# Mutating a nanobody against a response regulator receiver protein

The target was a response regulator receiver protein from Candidatus Koribacter versatilis.

Target sequence: MSKQPKILFVEDSIFFRKAVTQTLTNEGFEVQTAATGEEALQRAQNETPDMILLDMMLPRLDGMMVLRILRSGEKTRNIPVIVLSGNAMERDRATAQKLGISHYFRKDASPITELVTTMRAMLGVVA

Starting nanobody, numbered sequentially along the chain: QVQLVESGGGLVQAGGSLRLSCAASGRTSSIYAMGWFRQAPGKEREFVAAINLSSGSTYYADSVKGRFTISRDNAKNTVYLQMNSLKPEDTAVYYCAASNYDFLITILFLYLYWGQGTQVTVSS

Backbone model:
């Protein structure tokens, strides 16, 4: 019996956050959420998730800054990060890749089922 | 588990019409939204139209407004895309998609179930 993976999902949109959380919970993940970059950093430090799903479009402390801070922290620098983005900004993708993200998903190019498949492969969970 | 099967694609001359159908089967009682996307050769898949199955509310991409109409037959678990005044730029594989979220969805990411696609070719 495998342990239920803990996912920190960082997303400020109430509807998008609820929809994705519902899908991931149905797929067997334990999901915790953060609506802001500050909350995300606090939860990542205190709860040590198995993976972070990071929406880059966050208010005030944007997703790129969250990623930089995660990578500088002793407890958080090795947590796998998947970036979710609403647009195809090549510069942002390249910068995120240099900061060691595992994958970059565009919300207008890939359905959530492809995200779930990727998450399972990364975490060693077979459906 | 929900399966979606598109039909009605084909070859048509510019200015013509086609009607696409998407039949849903399986655990369809949880499906609240359906939509159409399309992908032209060498291009990314793009949103075309969506319908909320409970309210009947619809939404269209600007490129198809006034020419395409999405409709539903809830008794048959089927949605339709009536495509009128077709242009060569409408040439694409058309995909039906469905979701269990009860609101109008235009974001590809939130569609959980997808059909195999049906080819629409509009010749000049």
């Amino acid at each position: 019996m495998s342990k239920q993976p803990k996912i920190l999902f960082v997303e400020d949109s109430i509807f998008f956050r609820k929809a994705v959380t519902q899908t991931l919970t149905n797929e067997g993940f334990e999901v915790q959420t953060a609506a802001t970059g500050e909350e995300a950093l606090q939860r990542a430090q205190n709860e040590t998730p198995d993976m972070i799903l990071l929406d880059m479009m966050l208010p005030r402390l944007d997703g790129m800054m969250v990623l930089r801070i995660l990578r500088s922290g002793e407890k958080t620098r090795n947590i796998p990060v998947i970036v979710l983005s609403g647009n195809a900004m090549e510069r942002d993708r390249a910068t995120a890749q240099k900061l060691g993200i595992s994958h970059y998903f565009r919300k207008d190019a890939s359905p959530i089922t492809e995200l779930v498949t990727t998450m399972r492969a990364m975490l060693g969970v077979v459906a | 588990q929900v399966q979606l099967v598109e039909s009605g694609g084909g070859l048509v001359q510019a200015g013509g019409s086609l009607r696409l159908s998407c039949a849903a089967s399986g655990r369809t009682s949880s499906i609240y939204a359906m939509g159409w996307f399309r992908q032209a050769p060498g291009k990314e898949r793009e949103f075309v139209a969506a319908i909320n199955l409970s309210s009947g509310s619809t939404y269209y991409a600007d490129s198809v407004k006034g020419r395409f109409t999405i409709s539903r037959d809830n008794a048959k678990n089927t949605v339709y895309l009536q495509m009128n005044s077709l242009k060569p730029e409408d040439t694409a594989v058309y995909y039906c998609a469905a979701s269990n979220y009860d609101f109008l969805i235009t974001i590809l990411f939130l569609y959980l179930y997808w059909g195999q696609g049906t080819q629409v070719t509009v010749s000049s």

All structures and changes in binding described here were computed, not measured.

## Design 1: Y101F + L108Y + Y111Q

All three mutations lay in the binder's CDR3 loop. Y101 had rested against target A19 and hydrogen-bonded to its backbone and to T23. Binder L108 had lain along the target's D108–P111 loop, and Y111 had grazed target P111.

Compared with the starting design, the variant was predicted to bind far worse. It could not be placed reliably on the target, so no contacts explained the loss.

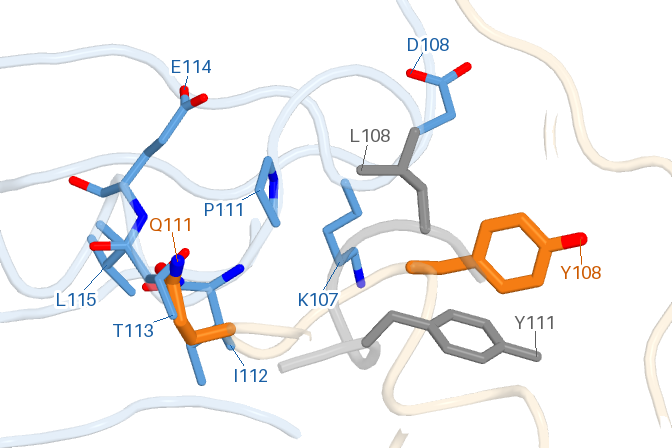
L108Y and Y111Q overlaid on the earlier pose near target D108, P111 and I112, with old side chains gray, new ones orange and target residues blue. Here and below, any dashes link polar atoms that lie close in one sampled model; the discussion ignores those that don't recur across predictions.

## Design 2: Y101H + L108F

Binder Y101, which had bridged target A19 and T23, became histidine, and L108, on the target loop, became phenylalanine. The computed verdict was neutral, and the starting design was retained.

H101 kept the contacts with target A19 but lost the bond to T23, which binder N100 took up. F108 covered the same loop residues as leucine had. Nearby, binder F109 gained target F105 but lost V20, L84 and its backbone bond to K107. Gains and losses may have cancelled.

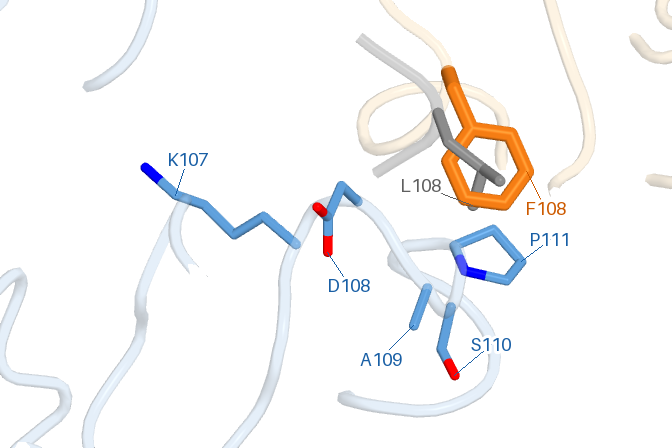
L108F beside target residues K107 to P111.

## Design 3: F109M + L110F

Binder F109 had sat among target F16, V20, L84, K107, P111, I112 and L115, making backbone hydrogen bonds with K107 and I112. Its CDR3 neighbor L110 had touched target F16.

The mutations greatly loosened the predicted grip, leaving no dependable model of the complex. Flexible methionine may have filled this largely hydrophobic pocket less well than a ring, although its effect was not isolated.

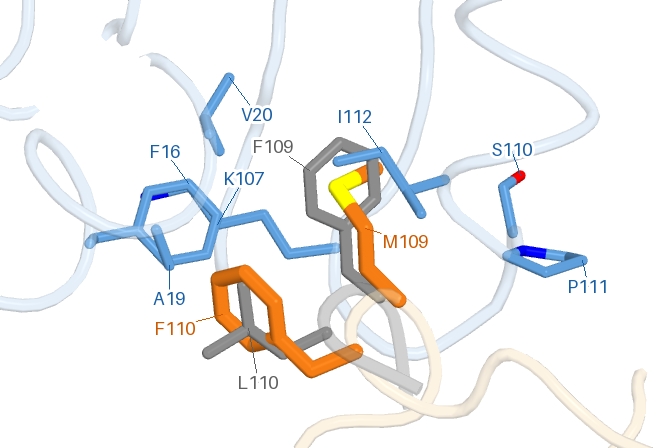
F109M and L110F with target F16, A19, V20 and I112.

## Design 4: L108F + L110F

The leucines flanking binder F109, which had contacted the target's D108–P111 loop and F16 respectively, both became phenylalanine. Predicted binding was judged far worse than that of the starting design.

No clear binding mode emerged. L108F had been tolerated in design 2, so three consecutive rings may have crowded the site.

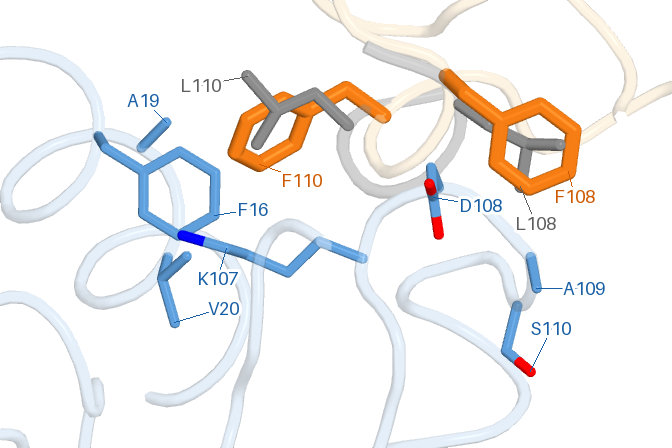
L108F and L110F with target F16, A19 and K107 to S110.

## Design 5: N100S + L108I + L110F

In CDR3, N100 had only brushed target Q22, while L108 had met the target loop and L110 had met target F16. The prediction showed neither gain nor loss, and the mutations were not kept.

S100 made no lasting contact, I108 preserved the loop contacts, and F110 reached target A19 as well as F16. Binder F109 traded target L84 and P111 for F105. A ring at position 110 could therefore be accommodated, perhaps because position 108 stayed compact.

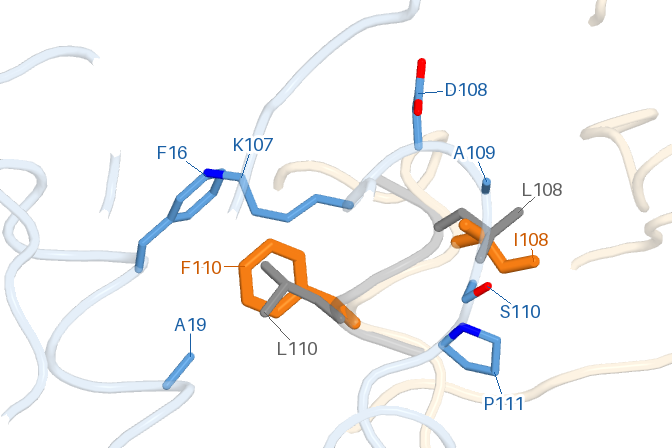
L108I and L110F with target F16, A19 and K107 to P111.

## Design 6: L108V + F109K

Valine shortened binder L108, which had lain on the target loop, and lysine replaced F109 in the pocket. The modelled hold on the target became much weaker.

The variant had no trustworthy placement. Burying a charge among hydrophobic side chains is costly, which made F109K the likelier cause.

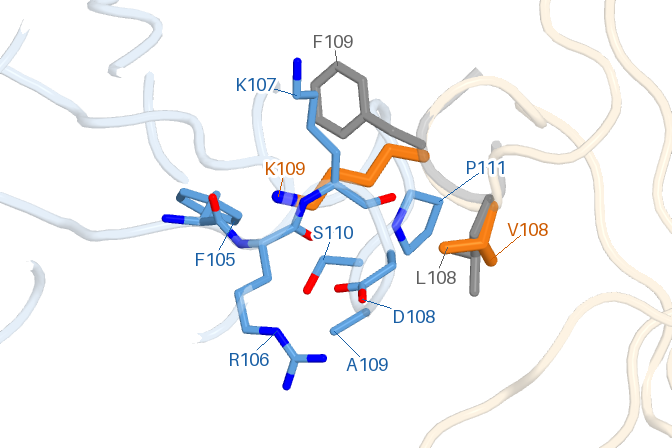
F109K and L108V overlaid on the earlier pose beside target F105 to P111.

## Design 7: Y101F + L112I

Binder Y101 had hydrogen-bonded to target A19 and T23, while binder L112, also in CDR3, had skimmed target T23, I112 and T113. Set against the starting design, the variant was predicted to bind better, and it became the best design so far.

F101 lost the hydrogen bonds and lay against target A19 and Q22. Binder I112 remained only lightly in touch with target I112 and T113. The tyrosine hydroxyl was apparently dispensable, perhaps because its bonds barely repaid the cost of leaving water, but either mutation could have supplied the gain.

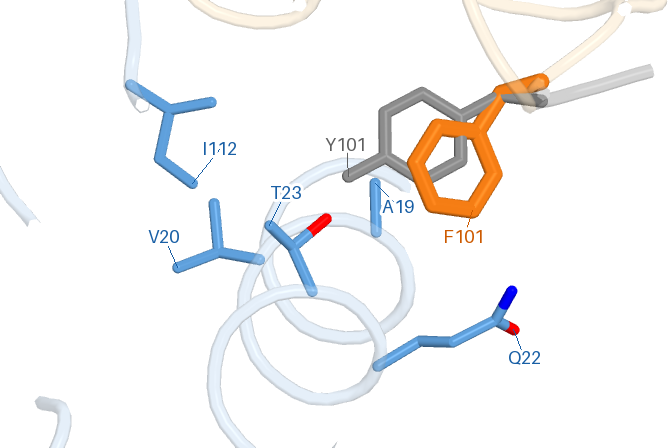
Y101F beside target A19, Q22 and T23.

## Design 8: I107L + L108F

In the best design so far, CDR3 residue I107 had grazed target F16 and K107, and L108 had touched target D108, S110 and P111. The computed verdict was a loss, and the pair was discarded.

L107 settled against target F16, and F108 added target A109. These fuller contacts did not explain the result.

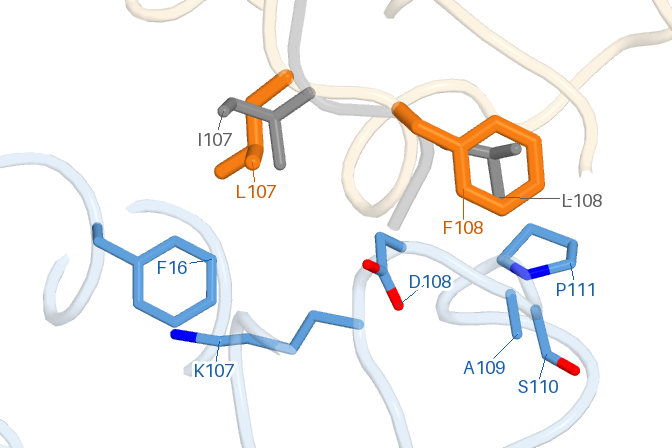
L108F and I107L with target F16 and K107 to P111.

## Design 9: F109S + Y111H

Serine replaced binder F109 in the pocket, and histidine replaced Y111, which had lightly touched target P111. The expected grip was thereby greatly loosened.

No reliable complex was obtained. A small polar side chain probably left the pocket unfilled, though Y111H may have contributed.

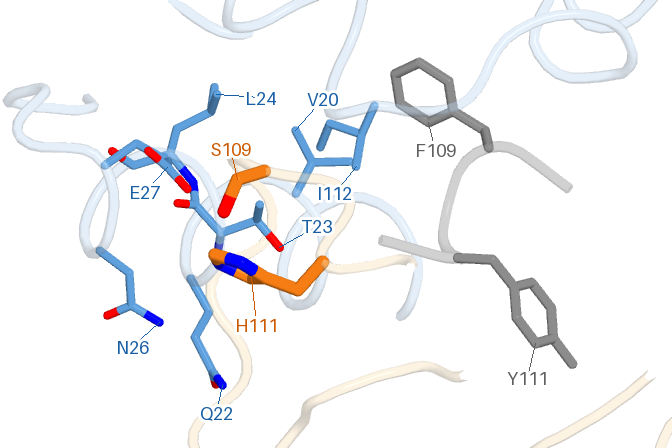
F109S and Y111H overlaid on the earlier pose, with target V20, T23, N26 and I112.

## Design 10: F101Q + F109I

Two binder rings were removed: F101, from target A19 and Q22, and F109, from the pocket. Against the best design so far, predicted binding was judged far worse.

The binder's position became uncertain. Isoleucine is hydrophobic but branched, so the pocket may have required shape as well as oiliness. The effect of F101Q could not be separated.

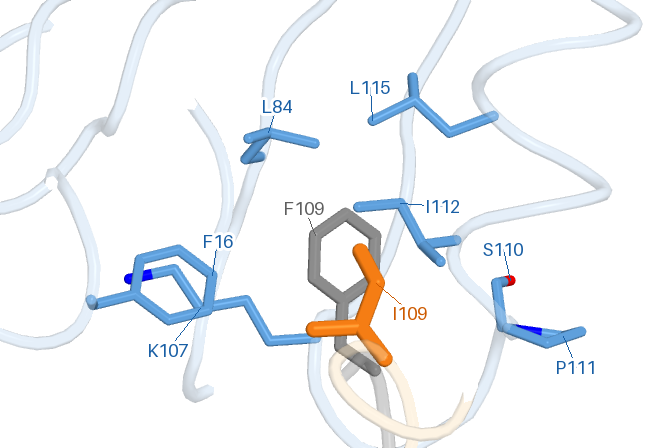
F109I among target F16, L84, I112 and L115.

## Design 11: F103I + F109Y + I112H

CDR3 residue F103 had covered target F15 and A19, F109 had filled the pocket, and binder I112 had brushed target I112 and T113. The result was a large predicted loss.

There was no credible pose to inspect. Tyrosine may have pushed a hydroxyl into nonpolar surroundings, but the other mutations were also possible causes.

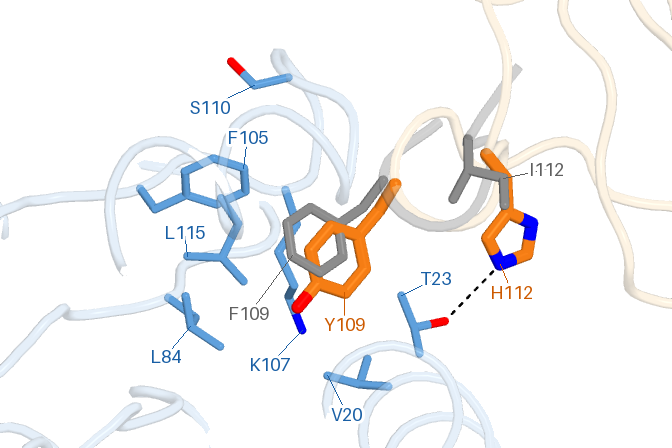
F109Y and I112H with target V20, T23, L84, F105 and L115.

## Design 12: L104T + F109V + L110F

In CDR3, L104 had leaned on target F15 and F16, F109 had occupied the pocket, and L110 had touched target F16 and A19. Together, the mutations sharply weakened the modelled hold.

The variant found no well-defined position. Valine was plausibly too short for the pocket, consistent with the losses in every other design that replaced F109.

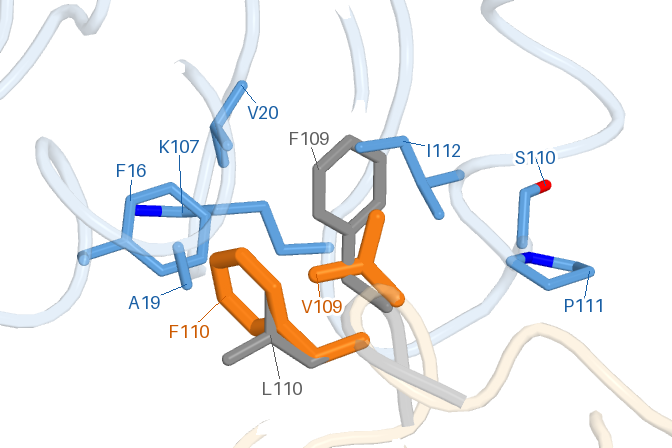
F109V and L110F overlaid on the earlier pose near target F16, V20 and I112.

## Design 13: N100Q + I107E

Binder N100 had made no persistent contact in the best design so far, and I107 had only skimmed target F16 and K107. The variant was predicted to bind better, and both mutations were carried forward.

Q100 hydrogen-bonded to target T23, while E107 had no stable partner. Binder F109 gained target F105 and lost its backbone bond to K107. Glutamine's extra reach may have helped, as may a charged group at a position outside the core of the interface.

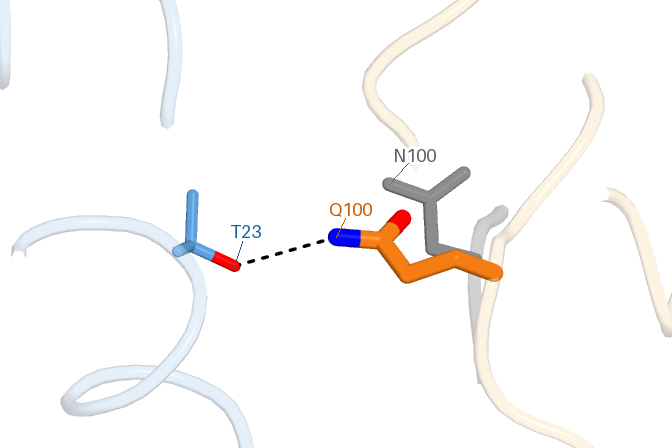
N100Q beside target T23.

## Design 14: Q100R + L108F

Binder Q100 had bonded to target T23, and L108 had rested on target S110 and P111. The computed verdict was a large loss.

No convincing complex was modelled. Arginine may have been too long to preserve the bond. L108F was also suspect, since no design with a ring there had improved.

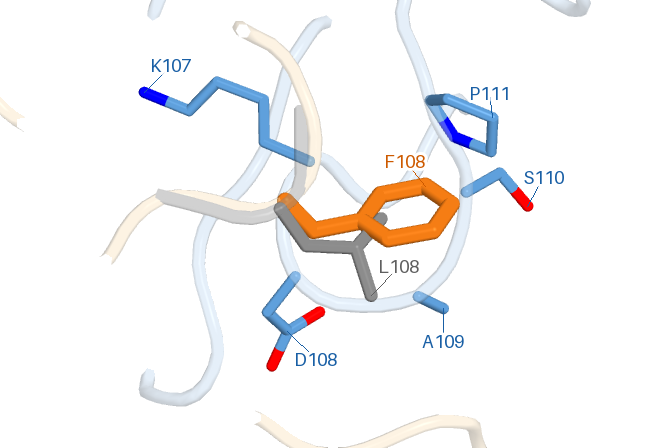
L108F overlaid on the earlier pose beside target K107 to P111.

## Design 15: F103E + L104E + L108I

Binder F103 had touched target F15 and A19, L104 had touched target F15 and F16, and L108 had touched target S110 and P111. The mutations tightened the predicted grip and were kept.

E103 still met target F15, and E104 still met F15 and F16, presumably through their nonpolar stems. I108 spanned the target loop from D108 to P111. Binder F101 and L110 both gained target F15, while F109 lost target F16 and P111. Broader loop coverage or a repacking around F15 could have accounted for the gain, but no mutation was tested alone.

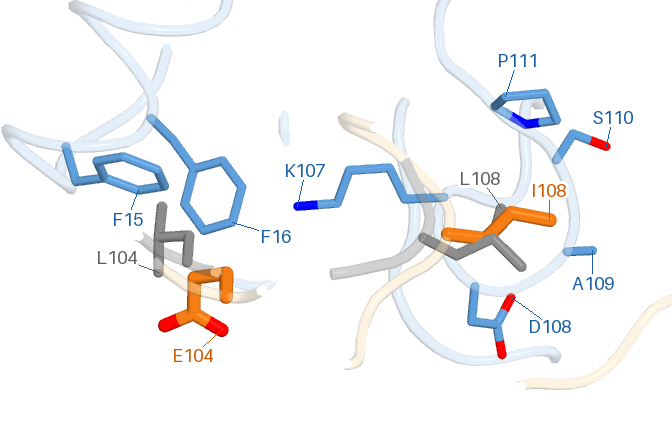
L108I and L104E with target F15, F16 and K107 to P111.

## What the predictions favor

Design 15 was the best overall and was predicted to bind far better than the start. It carried N100Q + Y101F + F103E + L104E + I107E + L108I + L112I.

Final sequence: QVQLVESGGGLVQAGGSLRLSCAASGRTSSIYAMGWFRQAPGKEREFVAAINLSSGSTYYADSVKGRFTISRDNAKNTVYLQMNSLKPEDTAVYYCAASQFDEEITEIFLYIYWGQGTQVTVSS

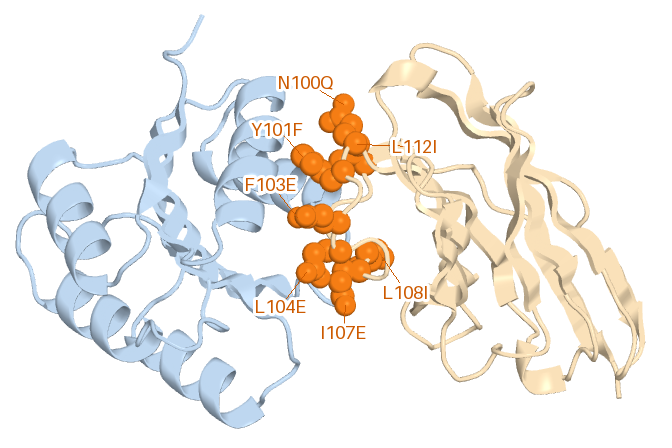
The final complex, with the target pale blue, the binder pale orange and the mutated side chains as orange spheres.

The confidently modelled final interface rested mainly on CDR3. Two framework residues supported it: E44 formed a salt bridge with target R106, and W114 lay against target P111.

Above all, the predictions favored keeping phenylalanine at binder position 109, against target F105, K107, I112 and L115. Every design that replaced it fared far worse, although each also carried other mutations. On either side, they favored isoleucine or leucine at 108, along the target loop, and leucine at 110, against the target helix at F15, F16 and A19.

Facing that helix, the favored binder had phenylalanine at 101 and a glutamine at 100, although the latter's bond to target T23 was not among the final model's main contacts. Glutamates were accepted at binder positions 103, 104 and 107, so these did not need to be hydrophobic. The predictions argued against replacing F109, against a ring at 108, especially with another at 110, and against assuming that more contacts mean tighter binding.